Client: A leucine on one of the target's helices lies against three side chains of my minibinder. The target is a DUF4174 domain-containing protein from Bernardetia litoralis.

Target sequence: MDKKTDVLAQYQWKNRIVVIFSENKENDIFKKQIQLFLENKEELKERDLVIFQVFKNEGRNPNQKIISNSDIELLQKRFDFHFDTENKNNFAVFLVGKDGGTKLKTENKTLNIENLFGVIDAMPMRQSEIKR

Starting binder: MLKLVERATVSSPEEFKKRFSDYGVTVDKDGNVFFNGKKVKPEPDPTVAGFMNAFLAEKDGKQYKVEVFRVDDSWTVFVYEIVEEQQ

The two are predicted to dock like this:
Amino acid sequence: MDKKTDVLAQYQWKNRIVVIFSENKENDIFKKQIQLFLENKEELKERDLVIFQVFKNEGRNPNQKIISNSDIELLQKRFDFHFDTENKNNFAVFLVGKDGGTKLKTENKTLNIENLFGVIDAMPMRQSEIKR
Amino acid sequence: MLKLVERATVSSPEEFKKRFSDYGVTVDKDGNVFFNGKKVKPEPDPTVAGFMNAFLAEKDGKQYKVEVFRVDDSWTVFVYEIVEEQQ
């Protein structure tokens, strides 16, 4: 698989990326995750975080533009994530570091904000940013 | 400098008007945001998975920063009082 055609590649070395998979926008876990990000928006911005949203039939980049079905398929393959139509609350969140590596994953529950910051702040690149 | 004085999530223009029109901000059913009667265009915010506008408002002789986030069918509003710190 040619990874440089992946929609995440343009953010490498610039941003940390959260990719949210949710069956739909009405999922209660999804709504809670969004509110947690809103409550912590300034701290997330300080860490250069951007968000992709991947629903069952639609994906959105950080600027709320629709991404292609092929992009969705590549993201699903990258994270080994598949929506299960028999589970109504199918949800996952992945953290990608500035180096492009997956650093954190949760399934069927929100990504805890304190854990997110702890993982980011332990990264060598984050420690260099703070010392600057 | 900024002191958070109110945070609320509302799902209707009527609730929005009740809570925030004193800052000069309203919304309509189509998702448009108005500041002092003038329609403004929501801007994407990559960090919150939605759209945002920010306004400088005056109320009762005090200055405020009002941030309006739209994610899908609701608005989340942060109101900060702008205060001077003595250093």
């Amino acid at each position: 698989m040619d990874k440089k055609t992946d929609v995440l590649a343009q953010y490498q070395w610039k941003n940390r990326i959260v990719v949210i998979f949710s069956e739909n926008k009405e999922n209660d876990i999804f709504k809670k995750q969004i509110q947690l990000f809103l409550e912590n928006k300034e701290e997330l911005k300080e860490r250069d975080l951007v968000i992709f949203q991947v629903f069952k039939n639609e994906g959105r980049n950080p600027n709320q533009k629709i991404i292609s079905n092929s992009d969705i398929e590549l993201l699903q393959k990258r994270f080994d994530f598949h929506f299960d139509t028999e589970n109504k609350n199918n949800f996952a969140v992945f953290l990608v570091g500035k180096d492009g590596g997956t650093k954190l994953k949760t399934e069927n529950k929100t990504l805890n904000i304190e854990n997110l910051f702890g993982v980011i702040d332990a990264m060598p690149m984050r420690q260099s940013e703070i010392k600057r | 400098m900024l002191k958070l004085v109110e945070r609320a999530t509302v799902s209707s223009p009527e609730e929005f008007k009740k809570r925030f029109s004193d800052y000069g901000v309203t919304v309509d059913k189509d998702g448009n945001v108005f500041f002092n009667g003038k329609k403004v265009k929501p801007e994407p915010d990559p960090t919150v998975a939605g759209f945002m506008n920010a306004f400088l408002a005056e109320k009762d002789g005090k200055q405020y920063k009002v941030e309006v986030f739209r994610v899908d069918d609701s608005w989340t509003v942060f109101v900060y009082e702008i205060v001077e710190e003595q250093q």

Consultant: That is the target's Leu38, touched by binder Val48, Phe69 and Phe78. All structures here are computed, and every verdict on binding comes from a prediction rather than a measurement. Each variant is compared with the parent sequence, the best design so far.

Client: Binder Phe69 rests on target Leu38 and Lys41. What does phenylalanine 69 to aspartate do?

Consultant: Predicted binding is much weaker, and no reliable pose emerges. A short, charged side chain probably sits poorly beside the hydrophobic leucine.

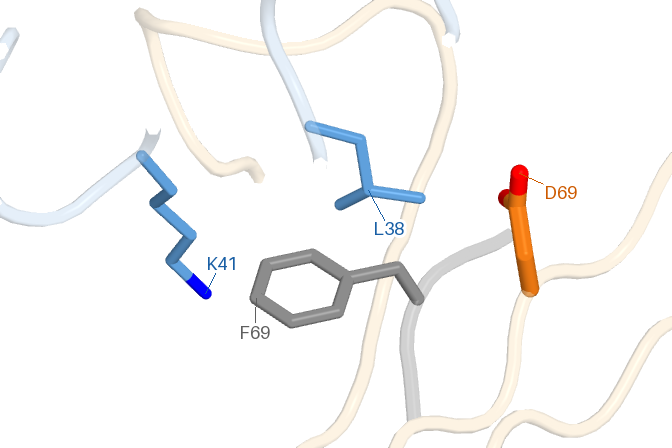
Phenylalanine 69 to aspartate beside Leu38 and Lys41, with the old side chain gray, the new one orange and target residues blue. Only one of the repeated predictions is pictured each time, with dashes for its possible hydrogen bonds; the text counts only contacts that most of the models share.

Client: And aspartate 73 to asparagine? That loop residue lies near a like charge, target Glu26.

Consultant: The predicted effect is neutral, so the parent sequence stays. Asn73 only grazes Glu26, and the repulsion it removes seems unimportant.

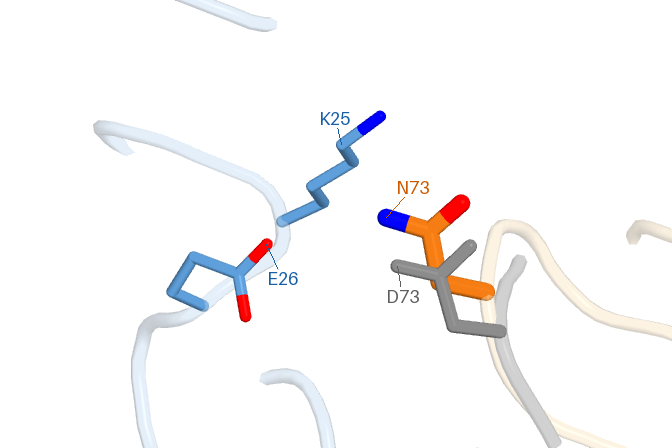
Aspartate 73 to asparagine near target Lys25 and Glu26.

Client: Take proline 44 to leucine with threonine 47 to aspartate. The proline touches target Asn63; the threonine contacts target Leu44 and Lys45 and hydrogen-bonds to the backbone of Leu49.

Consultant: The pair is expected to reduce affinity sharply. The pose shifts, both positions lose their partners, and binder Pro46 leaves target Val50, Ile51 and Pro62. Either substitution could be responsible.

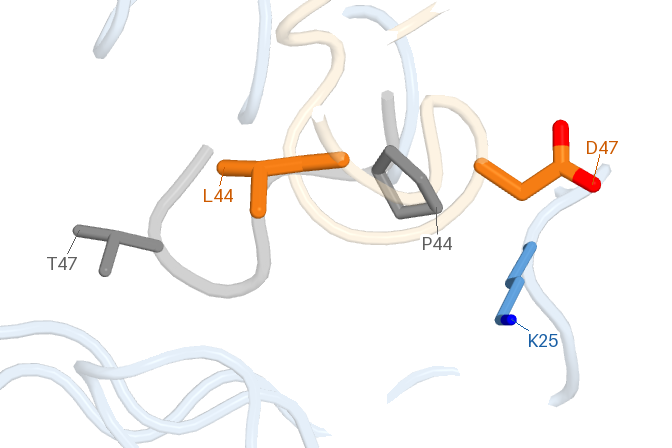
Threonine 47 to aspartate and proline 44 to leucine, with target Lys25 and the old binder overlaid on the new pose.

Client: What about proline 46 to leucine with valine 48 to glycine? The proline meets target Val50 and Pro62 and shares a backbone hydrogen bond with Ile51; the valine touches Leu38.

Consultant: The predicted effect is strongly negative, with no dependable pose. Both substitutions could loosen the binder's loop, though their effects cannot be separated here.

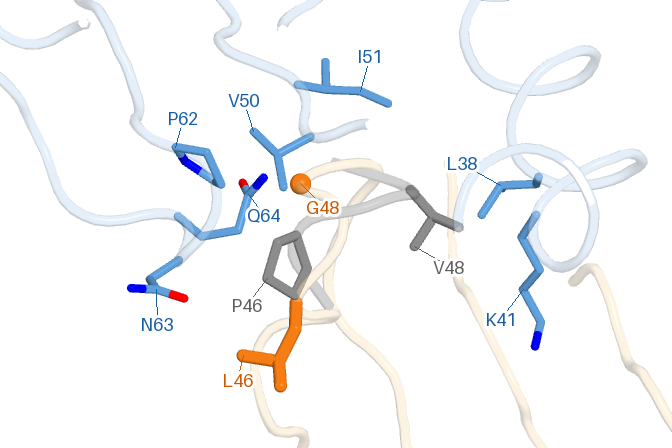
Proline 46 to leucine and valine 48 to glycine, with target Leu38, Val50, Ile51 and Pro62.

Client: Binder Thr9, on the first strand, hydrogen-bonds to target Gln35. Suppose we change threonine 9 to glutamine?

Consultant: Predicted binding is essentially unchanged, and threonine stays. Gln9 lies against Gln35 without the hydrogen bond, which suggests that bond is dispensable.

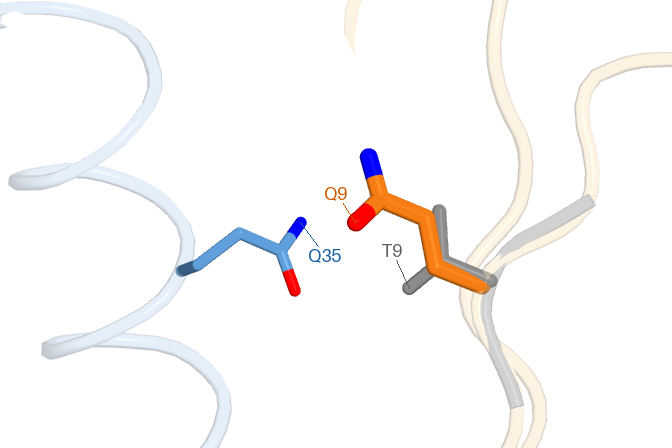
Threonine 9 to glutamine beside target Gln35.

Client: How about valine 48 to isoleucine, where the loop touches target Leu38?

Consultant: It is predicted to diminish binding. Isoleucine touches the same leucine, so the contacts offer no explanation; perhaps the extra carbon fits awkwardly.

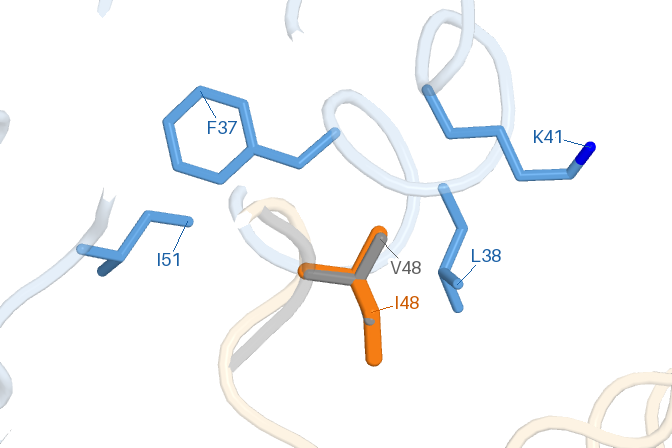
Valine 48 to isoleucine among target Phe37, Leu38, Lys41 and Ile51.

Client: And proline 46 to valine, against target Val50, Ile51 and Pro62?

Consultant: Predicted binding is far weaker. Yet valine keeps those contacts, and binder Val48 additionally reaches target Lys41. I infer that proline's ring matters because it restrains the loop's backbone.

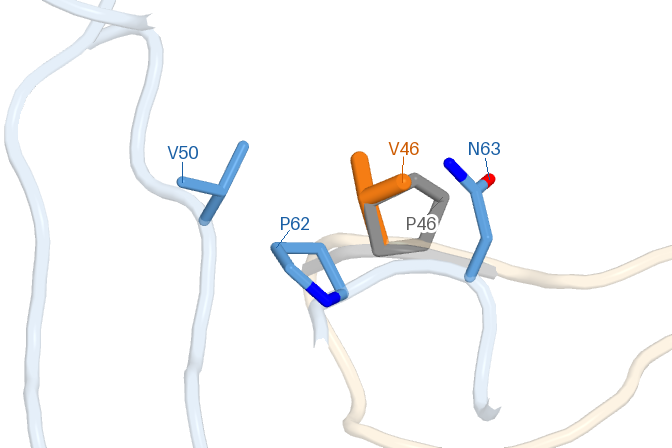
Proline 46 to valine near target Val50, Pro62 and Asn63.

Client: Consider phenylalanine 69 to glycine with serine 74 to threonine. The ring covers target Leu38 and Lys41, while the serine has no consistent partner.

Consultant: Together they are expected to enhance affinity, and this variant becomes the parent sequence. Gly69 only brushes Leu38, as Thr74 does target Gln35. Binder Arg7 gains a hydrogen bond to the target's Glu39 backbone, Pro44 reaches target Gln64, and Val48 meets Lys41, while binder Asp72 leaves target Lys25 and Arg60. Removing the ring may let the binder settle differently, but neither substitution earns the credit alone.

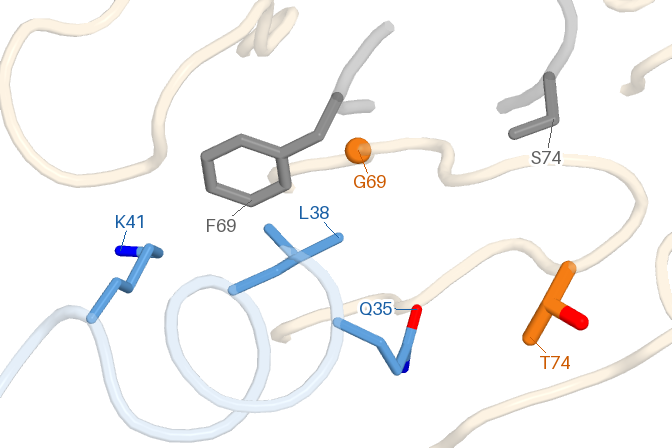
Phenylalanine 69 to glycine and serine 74 to threonine, with target Gln35, Leu38 and Lys41.

Client: Binder Val71 now contacts target Lys31, Ile34 and Gln35. What happens with valine 71 to tryptophan?

Consultant: A large drop in affinity is predicted. Tryptophan touches target Phe30 and Ile34, but binder Arg7, Pro44 and Met52 lose contacts with target Glu39, Gln64 and Leu38, respectively. Its bulk probably displaces the binder.

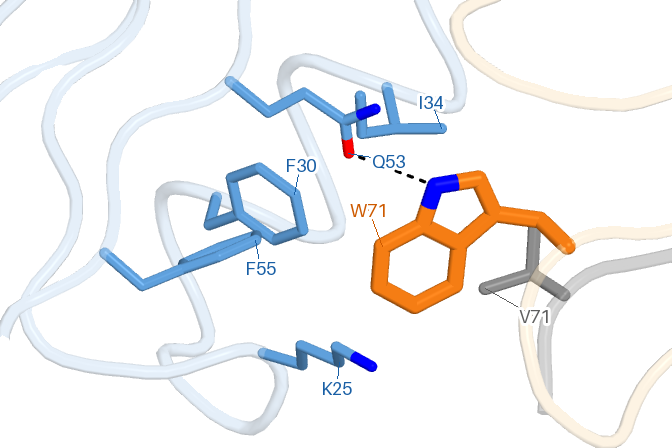
Valine 71 to tryptophan near target Phe30 and Ile34, with the old binder overlaid on the new pose.

Client: Binder Gly50 hardly reaches target Gln64. What of glycine 50 to threonine?

Consultant: The predicted effect is negligible, so glycine remains. Thr50 meets target Ile34 and binder Val48 meets Phe37, but binder Pro46 leaves target Val50 and Phe78 leaves Glu39. The gains and losses may cancel.

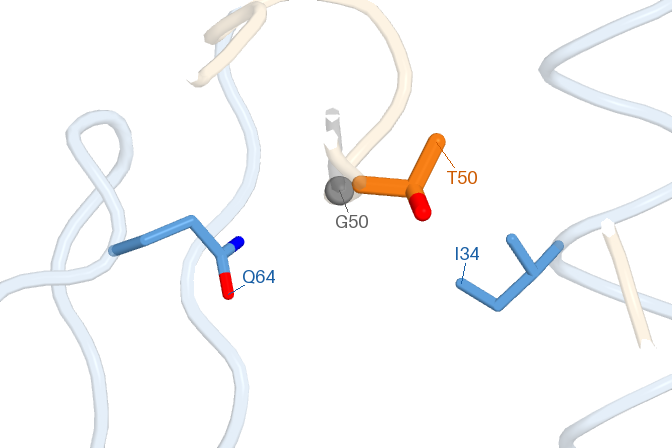
Glycine 50 to threonine with target Ile34 and Gln64.

Client: Now proline 46 to isoleucine with phenylalanine 78 to arginine. The proline adjoins target Val50, Ile51 and Pro62; the phenylalanine lies on Leu38, Glu39 and Lys41.

Consultant: This variant is predicted to diminish binding severely, and it yields no trustworthy pose. Losing the proline might suffice, though arginine could also repel Lys41.

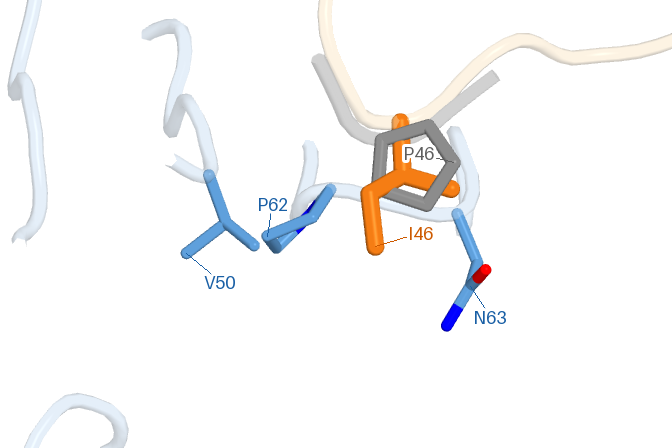
Proline 46 to isoleucine near target Val50, Pro62 and Asn63.

Client: What about phenylalanine 35 to tyrosine, at a binder strand position with no regular target contact?

Consultant: Predicted binding is stronger, and tyrosine joins the parent sequence. It also stays clear of the target, but binder Thr47 now touches target Lys41, and Thr76 touches Glu39. Any benefit is presumably indirect.

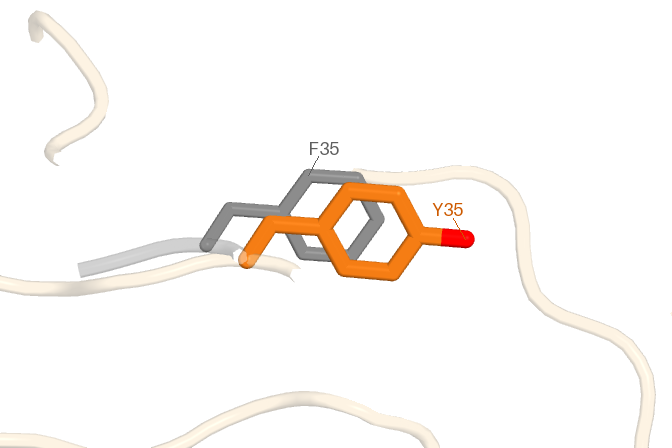
Phenylalanine 35 to tyrosine, with no target residue close enough to draw.

Client: And asparagine 53 to serine? That strand residue also lacks a steady target partner.

Consultant: It is predicted to boost binding, so it is carried forward. Serine makes no lasting target contact either, leaving the gain unexplained.

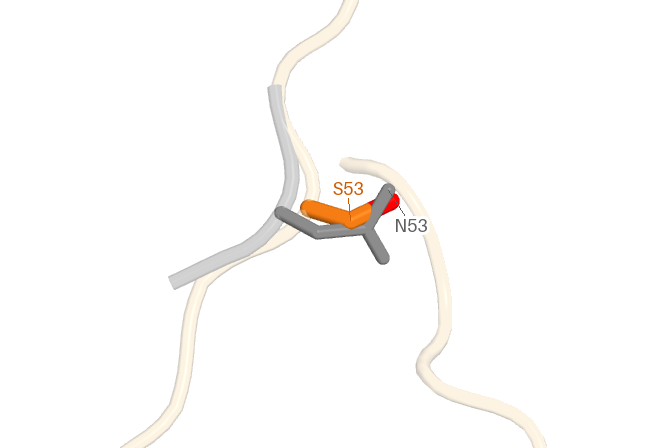
Asparagine 53 to serine, with no target residue within drawing range.

Client: Binder Phe78 sits on target Leu38 and Lys41. How does phenylalanine 78 to alanine fare?

Consultant: The predicted effect is heavily negative. Alanine reaches neither residue, and binder Tyr80 loses its hydrogen bonds to target Lys41 and Glu42. A new salt bridge from binder Asp45 to Lys41 does not compensate. The ring probably supplies important cover for the leucine and the lysine's hydrocarbon stem.

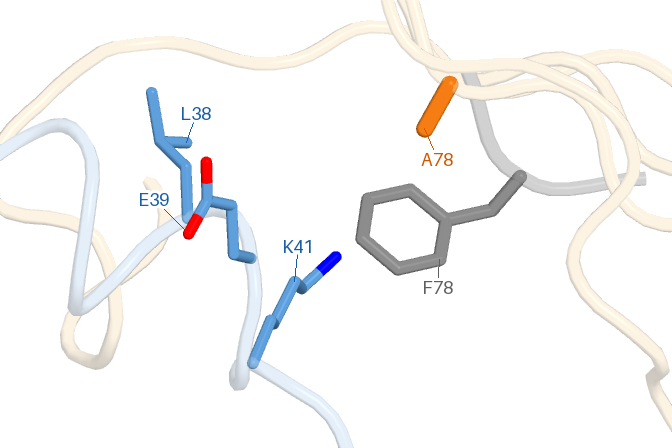
Phenylalanine 78 to alanine beside target Leu38, Glu39 and Lys41.

Client: Take arginine 7 to lysine with alanine 49 to tyrosine. The arginine bonds to the target's Glu39 backbone and pairs with Glu43; the alanine nestles against target Ile51 and Gln53.

Consultant: Expected affinity falls steeply. Lys7 keeps the hydrogen bond but loses the salt bridge. Tyr49 touches target Leu38 and makes a backbone hydrogen bond to Gln53, while binder Pro46 loses target Val50 and Ile51. Tyrosine may pry the loop away, although lysine could share the blame.

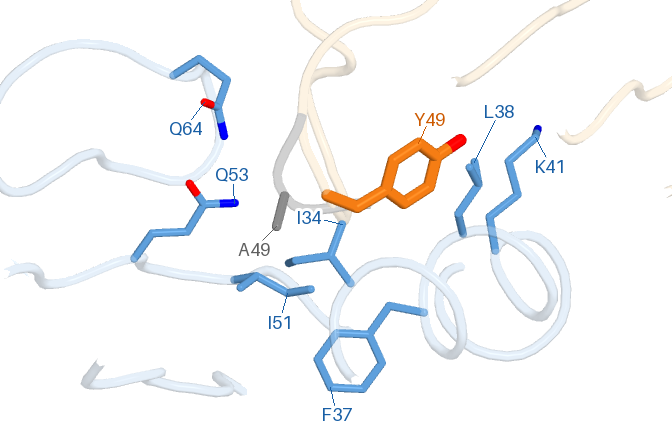
Alanine 49 to tyrosine among target Leu38, Ile51 and Gln53.

Client: What about threonine 47 to valine with glycine 69 to phenylalanine? The threonine touches target Lys41, Leu44 and Lys45 and bonds to the Leu49 backbone; the glycine skims Leu38.

Consultant: Predicted binding is considerably weaker. Val47 stays against Leu44, Lys45 and Leu49 but has no hydroxyl for the hydrogen bond. Phe69 covers Leu38 and Lys41 again, while binder Arg7 loses target Glu39 and Glu43, and Pro44 loses Gln64. Both substitutions may contribute.

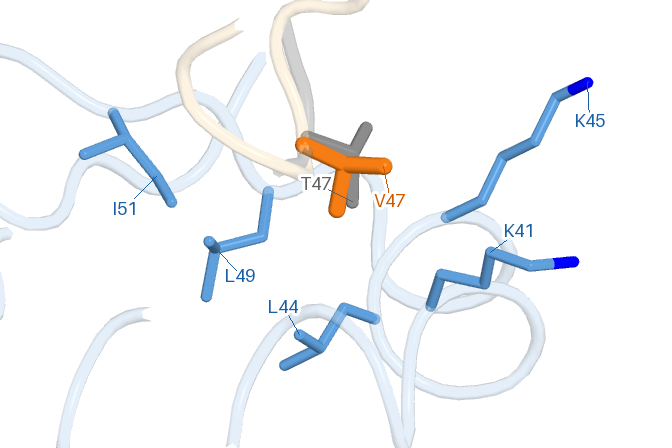
Threonine 47 to valine among target Lys41, Leu44, Lys45 and Leu49.

Client: And glycine 69 to glutamate alone, at that faint contact with target Leu38?

Consultant: It is expected to reduce affinity. Glu69 touches Leu38 and forms a salt bridge with target Lys41, yet binder Arg7 loses its bonds and Pro44 loses Gln64, just as in the variant restoring phenylalanine. A side chain here seems to obstruct the arrangement that glycine allows.

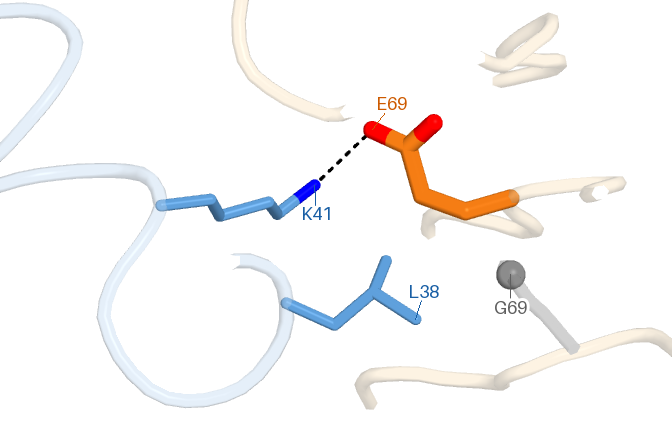
Glycine 69 to glutamate beside target Leu38 and Lys41.

Client: Which design comes out best overall?

Consultant: The one combining phenylalanine 35 to tyrosine, asparagine 53 to serine, phenylalanine 69 to glycine and serine 74 to threonine. Its predicted binding is much stronger than the starting binder's, and its interface is modelled with confidence.

Final binder: MLKLVERATVSSPEEFKKRFSDYGVTVDKDGNVFYNGKKVKPEPDPTVAGFMSAFLAEKDGKQYKVEVGRVDDTWTVFVYEIVEEQQ

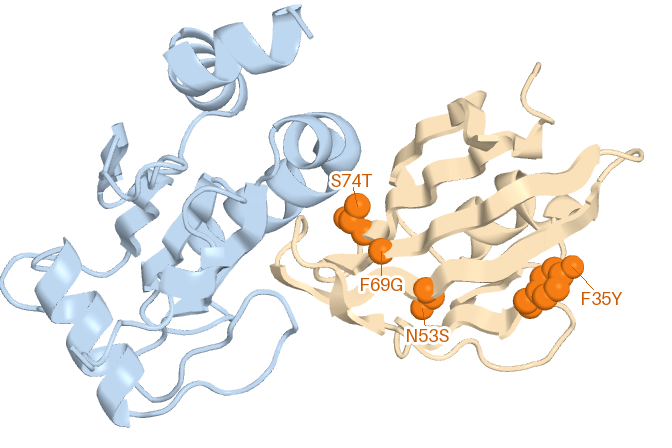
The final complex, with the target pale blue, the binder pale orange and the changed side chains as orange spheres.

Client: So what does this target want from a binder?

Consultant: The predictions favor hydrophobic cover for target Leu38 and Lys41, from binder Phe78, Val48 and Met52, with polar partners for the lysine in Glu67 and Tyr80. They favor a rigid Pro46 beside target Val50 and Ile51. The best design also retains Thr47 bonding to the target's Leu49 backbone, a small Ala49, and Arg7 reaching target Glu39 and Glu43, though those were only changed in pairs.

Glycine is preferred at binder position 69 and compact valines at 48 and 71, with Tyr35 and Ser53 away from the interface. The predictions argue against replacing Pro46, trimming Phe78, enlarging those valines or putting an acid at 69, even one that gains a salt bridge.